Q: What surface of the target does the binder cover?

A: The target is an MmcQ/YjbR family DNA-binding protein from Actinomycetota. The binder, an antibody Fv, covers a loop rich in charged residues and the neighbouring helix and strands. All structures and binding changes here are computational predictions, not observations.

Q: What are the sequences?

Target: MNEELLAELRRLPDVEVERSQWTGEPAIWIDGREIVHAHGDWVEIRLTGKLINRLDDERALRRARASDWVMVDKAEHAFVLELTRQALEANRRTD

Starting design: VH: QVQLQQSGAELVRPGTSVKVSCKASGYTFTRGNIEWIKQRPGQGLEWIGVILPALGETNYNEKFRVKATLTADKSSSTAYMQLSSLTSDDSAVYFCARYNFRYWGQGTLVTVSA VL: DIVMTQAAPSVPVTPGESVSISCRSSKSFDDDDGVNQPFWFLQRPGQSPQVLIYRVSNRDSGVPDRFSGSGSGTAFTLRISRVEAEDVGVYYCMQIYGDDKTFGSGTRLEIK

The two are predicted to dock like this:
Amino acid sequence: MNEELLAELRRLPDVEVERSQWTGEPAIWIDGREIVHAHGDWVEIRLTGKLINRLDDERALRRARASDWVMVDKAEHAFVLELTRQALEANRRTD
Amino acid sequence: QVQLQQSGAELVRPGTSVKVSCKASGYTFTRGNIEWIKQRPGQGLEWIGVILPALGETNYNEKFRVKATLTADKSSSTAYMQLSSLTSDDSAVYFCARYNFRYWGQGTLVTVSA
Amino acid sequence: DIVMTQAAPSVPVTPGESVSISCRSSKSFDDDDGVNQPFWFLQRPGQSPQVLIYRVSNRDSGVPDRFSGSGSGTAFTLRISRVEAEDVGVYYCMQIYGDDKTFGSGTRLEIK
């Protein structure tokens, strides 16, 4: 993801910026879980299968198989931020 | 403005293959998946599978995993479905669809006749 | 395998009356809102299917408000108030479960 988007994501509450376990590039983490990383022209965001099945926005691209991750064009900064807020709630540990 | 334009009717012999096309316009082809659906004459709808053109990923209804092959050509914004080893059970109208089945192609009639 | 059952293969109706079309899933999805919430389609004669209702009760753009959906668990209903001639066709429910999409058998609406 570009530096502008990363800077916006870094300002979200309780996020940690650490290297992705898949790409080695900066990624967004919550409570030891990686929730956002870049993949080519895409940003992948870890939600849940249930949340993804309820999304009604063509900017959210589903994988062909059931997945916790959704793909968004990296240029869609506001939408990436919105979905990342949902990802924080879905992946936050309370125990 | 979103359109899915399918190729024309096919009359083919048993044991051959056929390839149906679905040309997309009015949106960025790589920002959506393409579903394929079968409807036999006078019968209901069956989901065949989905392709994600951005990655070339596919997923099939197990019933169609051997019968159908889904591909996409990004340069022409066209999805394809190939049906192999045709039998009379394959005679149907085949649809492509996208965006949670909100946009449908017009259908392609495939008739398998000896 | 998941089966979506539409018990009535056809329903005759007099123009201006109301009708309900039922759909039942063979499996109860013990979920939040997303997985147990079917779509409804109308296929008019000679046409491609069109979505009417998504996720149980949400009308798609341009669908008249005389179409409404309801239900939960395994049982879902499409209600059509003041049926008109343009409502003739076959109605299908459909549900997404995991990787699979499953359509109901269809209910033909016939006007007399």

A: Numbering runs sequentially along each chain. Binder residues are marked VH or VL, and unmarked residues are the target's.

Q: Does VH Gly32Leu + Asn59Tyr leave the starting design's affinity intact?

A: No, predicted affinity drops sharply, so the starting design stays. VH Gly32, in CDR-H1, only grazes Leu61, while VH Asn59, in CDR-H2, hydrogen-bonds to the Ala64 backbone and lies against Ala64 and Arg65. The variant cannot be placed reliably on the target, so its contacts offer no explanation.

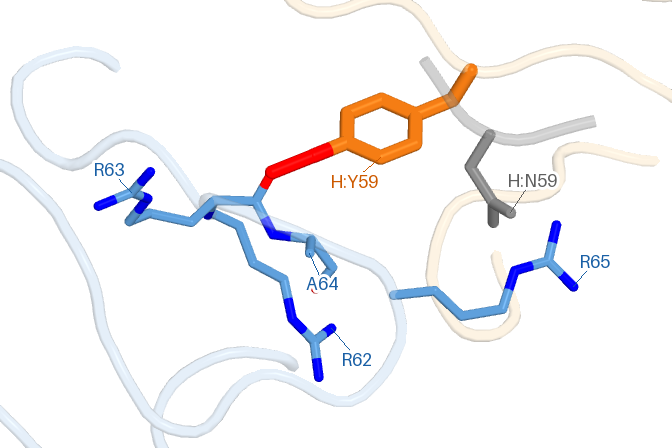
VH Asn59Tyr near Arg62, Arg63, Ala64 and Arg65, with the old side chain gray, the new one orange and target residues blue. Throughout, dashed lines are the polar contacts of just the one model drawn; the text counts only contacts that most of the models share.

Q: Would VH Asn100Arg outcompete the starting design?

A: Yes, it is predicted to, and it becomes the best design so far. In CDR-H3, the asparagine hardly reaches Asp56. The arginine rests against Arg62, and VH Tyr99 gains contact with Asp56. The added packing may outweigh the repulsion between the two arginines.

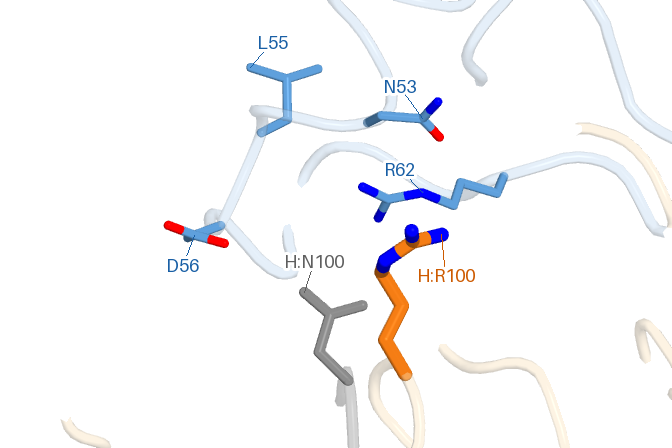
VH Asn100Arg with Asn53, Leu55, Asp56 and Arg62.

Q: Will VH Thr30Phe + Asn59Glu let the binder engage more strongly?

A: No, far less strongly in the prediction. VH position 30 only brushes Trp42 and Leu61 either way. VH Glu59 gains a salt bridge to Arg65 but gives up the Ala64 backbone hydrogen bond, and VH Arg98 loses its bridge to Glu58. One new charge pair seemingly cannot cover those losses.

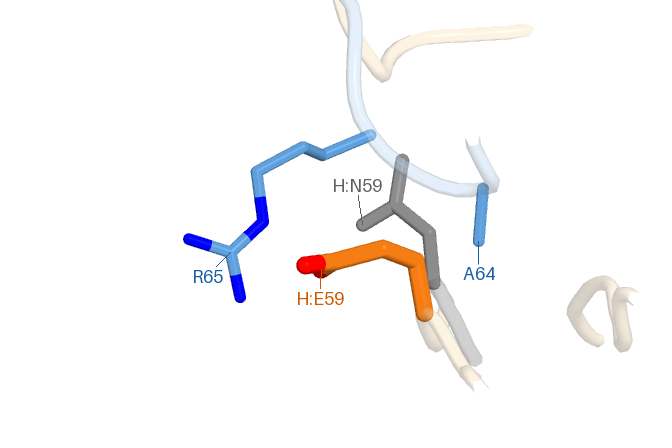
VH Asn59Glu beside Ala64 and Arg65.

Q: Does affinity survive VH Arg31Leu + Ala54Val + Arg100Asp?

A: Yes, predicted affinity is about level, so the best design so far stands. VH Leu31 forfeits the arginine's salt bridges to Asp73 and Glu76, while VH Val54 touches Trp42 as alanine does. VH Asp100 turns repulsion with Arg62 into a salt bridge, which may offset the loss.

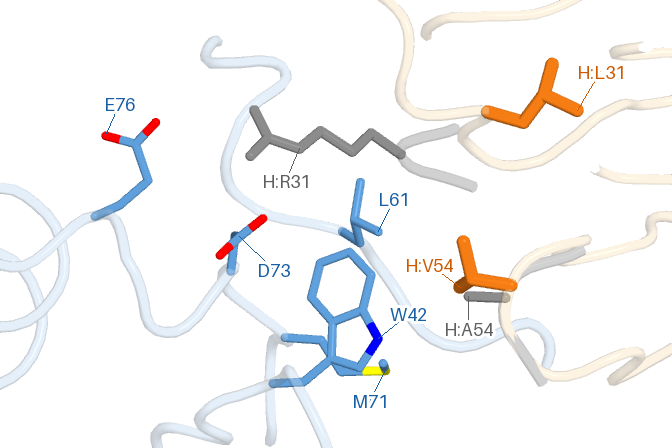
VH Arg31Leu + Ala54Val with Trp42, Leu61, Met71, Asp73 and Glu76.

Q: Would VH Arg31Tyr + Ala54Val + Arg100Phe outcompete the best design so far?

A: No, it is expected to lose. VH Val54 still meets Trp42, and the VH position 31 bridges again vanish. This time VH Phe100 lies against Arg62 with no charge to compensate, and VL Arg55 loses its bridge to Asp56, which together may explain the drop.

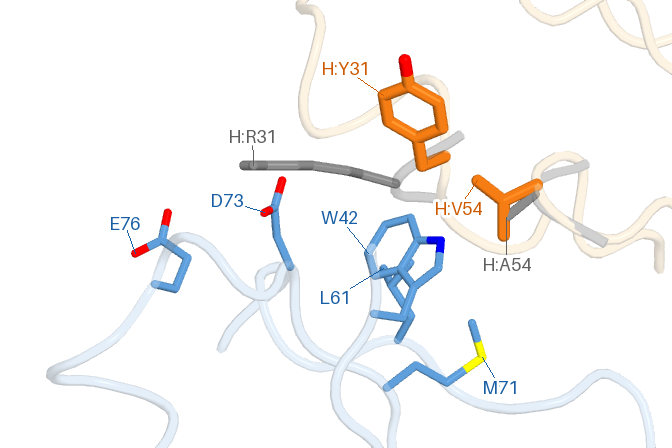
VH Arg31Tyr + Ala54Val with Trp42, Leu61, Met71, Asp73 and Glu76.

Q: Will VL Gln37Leu strengthen binding?

A: No, modelled binding is about the same, and the substitution is set aside. This CDR-L1 position loses its contact with Asn53, while VH Arg100 gains a hydrogen bond to that residue's backbone, possibly an even trade.

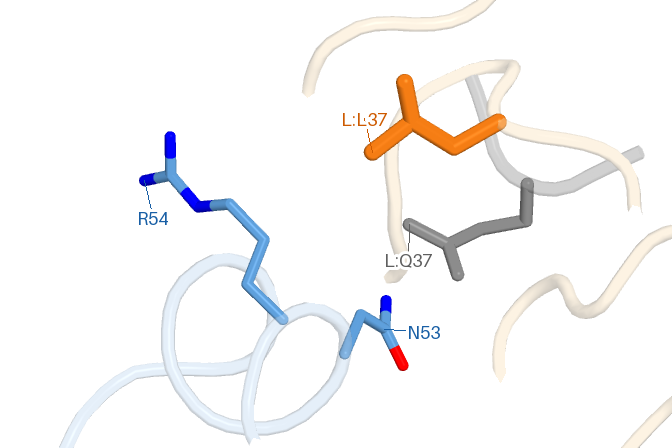
VL Gln37Leu near Asn53 and Arg54.

Q: Does VH Gly32His + Leu52Asn + VL Val35Ile leave affinity intact?

A: Predicted affinity actually increases, making this the best design so far. VH His32 reaches Glu58, which glycine does not, and VH Asn52 trades packing on Leu61 for a hydrogen bond to the Arg62 backbone. VL position 35 remains marginal. VH Arg102 also gains a bridge to Glu58. Polar partners appear to suit this loop, though no single substitution can be credited.

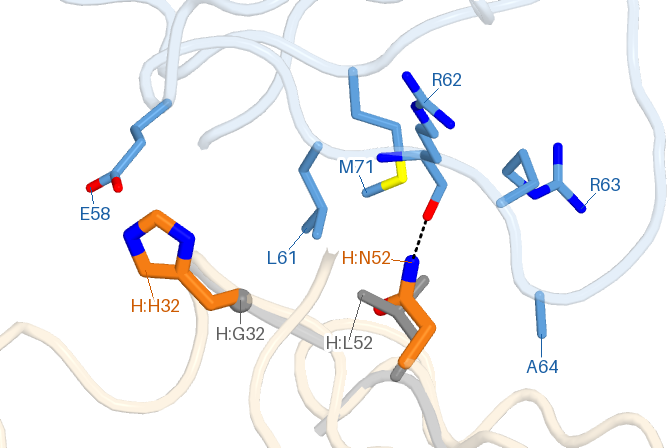
VH Leu52Asn + Gly32His with Glu58, Leu61, Arg62, Arg63, Ala64 and Met71.

Q: Would VH Leu55Arg + Tyr99Val + VL Ile35Thr win against that design?

A: No, the prediction has it losing. VH Leu55 lies against Arg63 and Met71. Arginine there adds a hydrogen bond to His39 and a bridge to Glu44, but brings positive charge close to Arg63. VH Val99 grazes Glu58, and VL Thr35 meets Lys50. Repulsion is one possible cause.

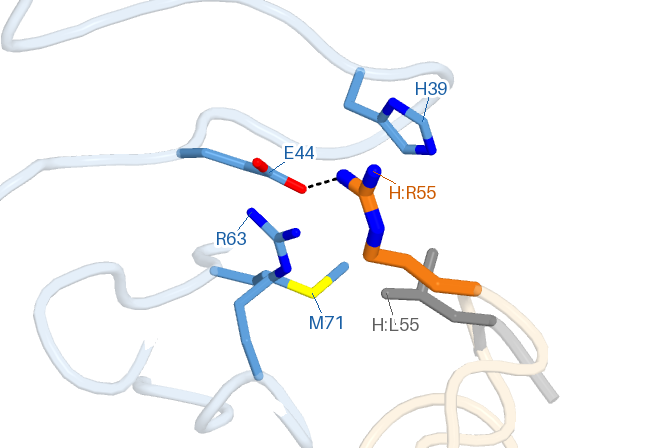
VH Leu55Arg among His39, Glu44, Arg63 and Met71.

Q: Will VH Ala54Pro make the binder engage more strongly?

A: No, about as strongly by prediction, so alanine stays. Proline extends the contact from Trp42 to Leu61 and Met71. It fits this hydrophobic patch, but the extra contact brings no evident gain.

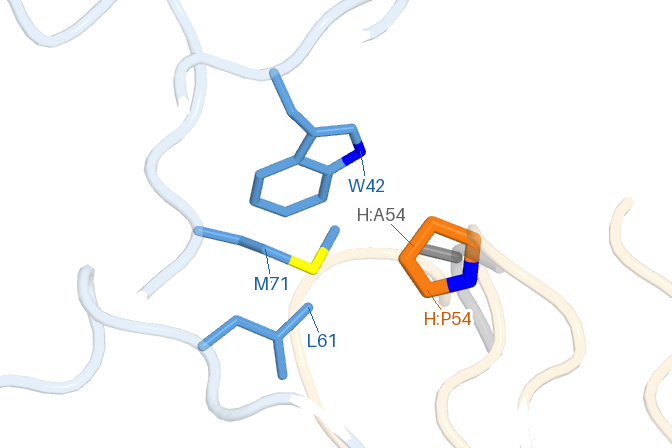
VH Ala54Pro against Trp42, Leu61 and Met71.

Q: Does VL Asp31Glu + Asp33Glu preserve affinity?

A: Yes, computed affinity is essentially unchanged, and the aspartates stay. Both sit at the fringe, near Lys50. The longer VL Glu31 reaches a salt bridge with Arg54, while VL Glu33 makes no lasting contact. A bridge exposed to water often adds little, which may apply here.

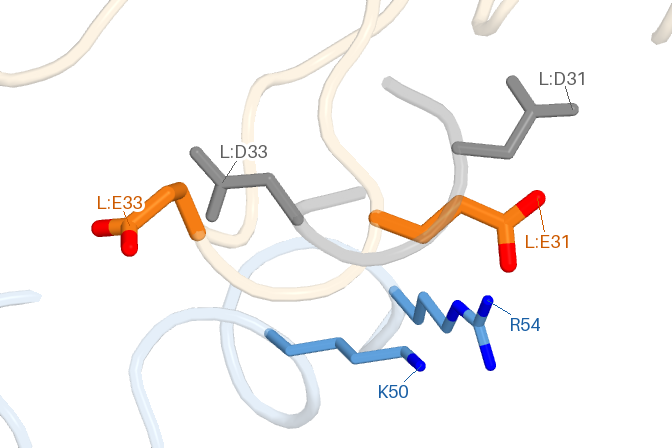
VL Asp31Glu + Asp33Glu near Lys50 and Arg54.

Q: Would VH Arg31His + VL Gln37Leu outcompete the best design so far?

A: Yes, it is predicted to, and it takes over that place. VH His31 replaces the salt bridge to Asp73 with a hydrogen bond and nestles against both Trp42 and Asp73. VL position 37 has no stable contact either way, but VL Asp32 gains a bridge to Lys50 and VL Asn36 a hydrogen bond to Asn53. VL Gln37Leu alone was neutral in an earlier design, which hints at the histidine without isolating it.

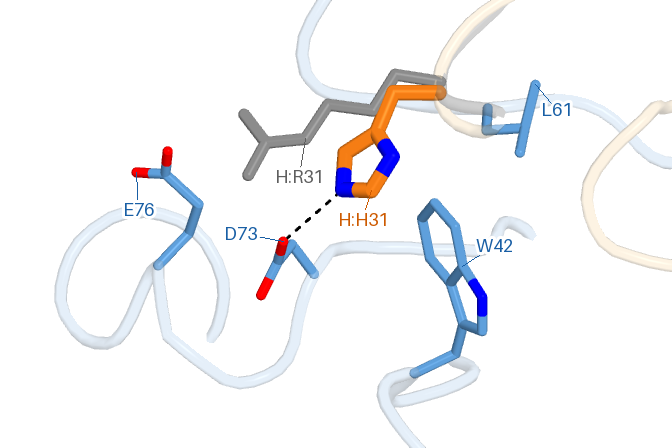
VH Arg31His with Trp42, Leu61, Asp73 and Glu76.

Q: Will VH Asn52Pro + Arg98Glu + Tyr99Arg tighten binding?

A: No, predicted binding is far weaker. VH Pro52 touches Ala64 but cannot donate the hydrogen bond to the Arg62 backbone. VH Glu98 loses the bridge to Glu58, and although VH Arg99 forms one in place of tyrosine's packing, that apparently does not make up the difference.

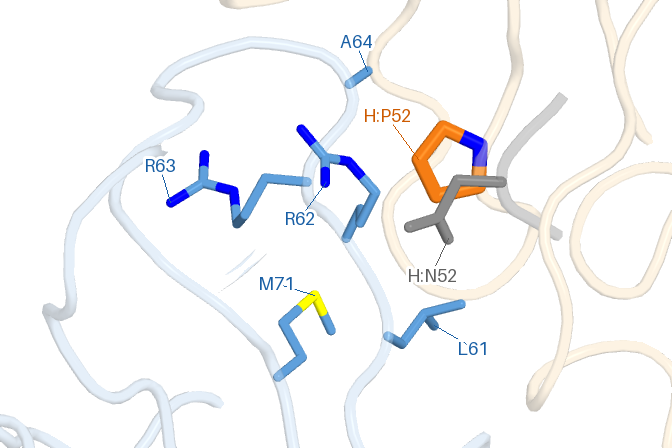
VH Asn52Pro with Leu61, Arg62, Arg63, Ala64 and Met71.

Q: Does VL Ile35Val leave affinity intact?

A: Yes, predicted affinity holds, and isoleucine is kept. By now it lies against Lys50, Asn53 and Arg54. Valine keeps the first two contacts, so the extra carbon seems dispensable.

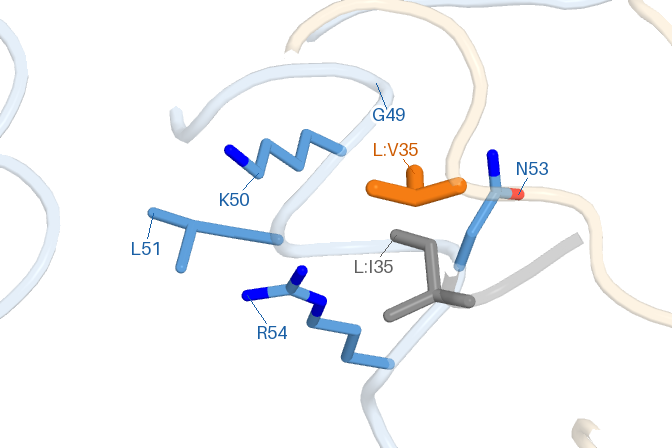
VL Ile35Val beside Gly49, Lys50, Leu51, Asn53 and Arg54.

Q: Would VH Tyr99Ser + VL Ile35Val + Tyr54Phe outcompete the best design so far?

A: Probably not; they are predicted to be evenly matched, so nothing is carried forward. VH Ser99 gives up most contact with Glu58, which VH Arg100 picks up. VL Val35 meets Asn53 and Arg54, and the framework residue VL Phe54 moves against Asp56. VH Asn59 loses its backbone hydrogen bond without a net penalty, so that bond alone may not explain the earlier drops.

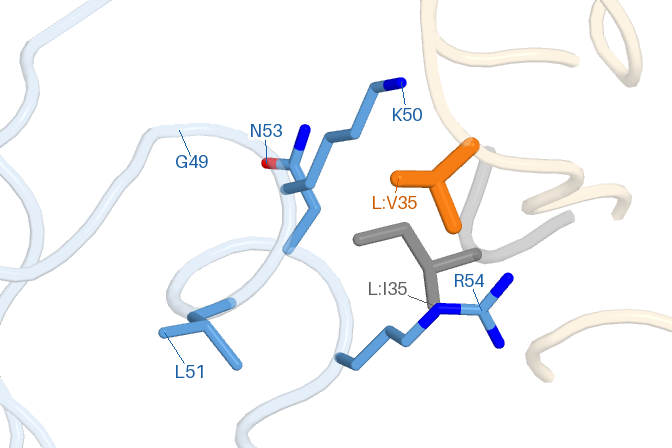
VL Ile35Val with Gly49, Lys50, Leu51, Asn53 and Arg54.

Q: Will VH Asn52Phe + Tyr99Lys + Tyr103Asn let the binder engage more strongly?

A: No, the model has it binding far less strongly. VH Phe52 leaves Leu61 and the Arg62 backbone for Trp42 and Met71, and VH Asn103 loses a faint contact with Glu58. VH Lys99 bridges to Glu58, but the bridges from VH Arg98 to Glu58 and VH Arg100 to Asp56 disappear. The polar network around the loop seems disrupted.

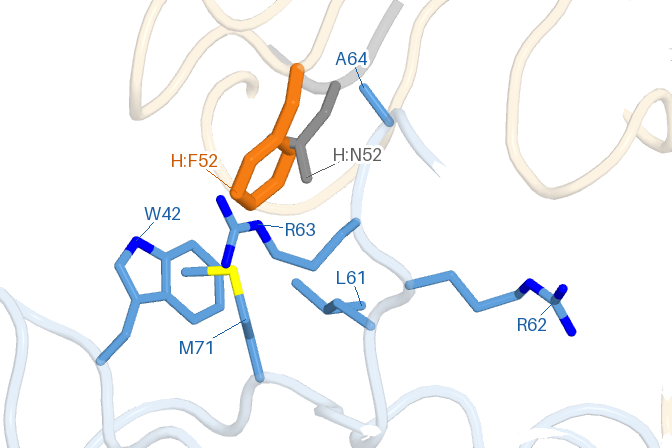
VH Asn52Phe with Trp42, Leu61, Arg62, Arg63, Ala64 and Met71.

Q: Does affinity withstand VH Thr58Ile + VL Tyr54Arg + Arg55Gly?

A: Yes, predicted affinity is about the same, and the best design so far stands. VH Ile58 loses a backbone hydrogen bond to Arg65. VL Gly55 drops the CDR-L2 bridge to Asp56, but VL Arg54 takes it over, suggesting that either position can supply the charge.

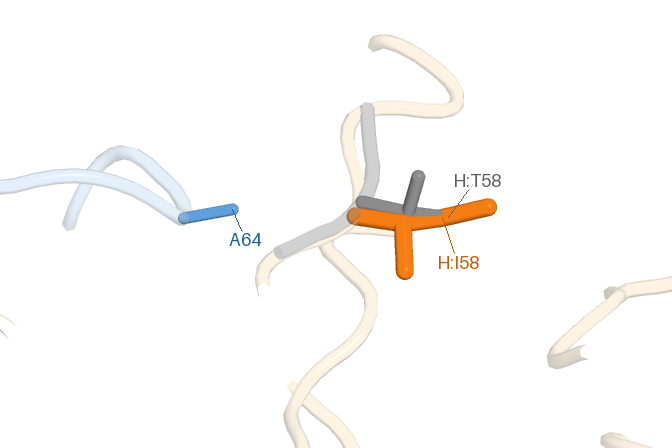
VH Thr58Ile near Ala64.

Q: Which design is best overall?

A: The one carrying VH Arg31His + Gly32His + Leu52Asn + Asn100Arg and VL Val35Ile + Gln37Leu. It is predicted to bind far better than the start, with a confidently modelled interface.

Final design: VH: QVQLQQSGAELVRPGTSVKVSCKASGYTFTHHNIEWIKQRPGQGLEWIGVINPALGETNYNEKFRVKATLTADKSSSTAYMQLSSLTSDDSAVYFCARYRFRYWGQGTLVTVSA VL: DIVMTQAAPSVPVTPGESVSISCRSSKSFDDDDGINLPFWFLQRPGQSPQVLIYRVSNRDSGVPDRFSGSGSGTAFTLRISRVEAEDVGVYYCMQIYGDDKTFGSGTRLEIK

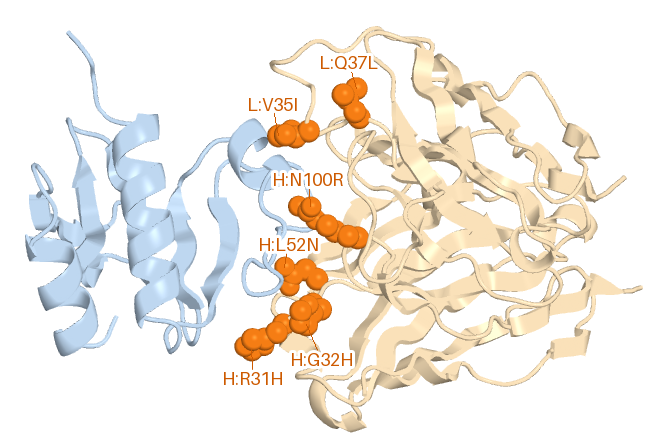
The final complex, with the target pale blue, the binder pale orange and side chains that differ from the start as orange spheres.

Q: What does this target want from a binder?

A: The predictions favor positive partners for its acidic residues: VH Arg98 at Glu58, and VH Arg100 and a VL arginine at Asp56. They favor compact hydrogen-bonding side chains along the loop backbone, with VH Asn52 at Arg62 and VH Asn59 at Ala64. Histidines suit VH position 31, against Trp42 and Asp73, and VH position 32, against Glu58. Modest hydrophobic residues serve at VH positions 54 and 55, beside Trp42 and Met71, and at VL position 35.

The predictions disfavor replacing either of those asparagines, losing the VH Arg98 bridge, or putting a positive residue at VH position 55 or 99, though each came with other substitutions. Several designs that gain a salt bridge fare no better or worse, so a new bridge counts for little when established contacts are given up for it.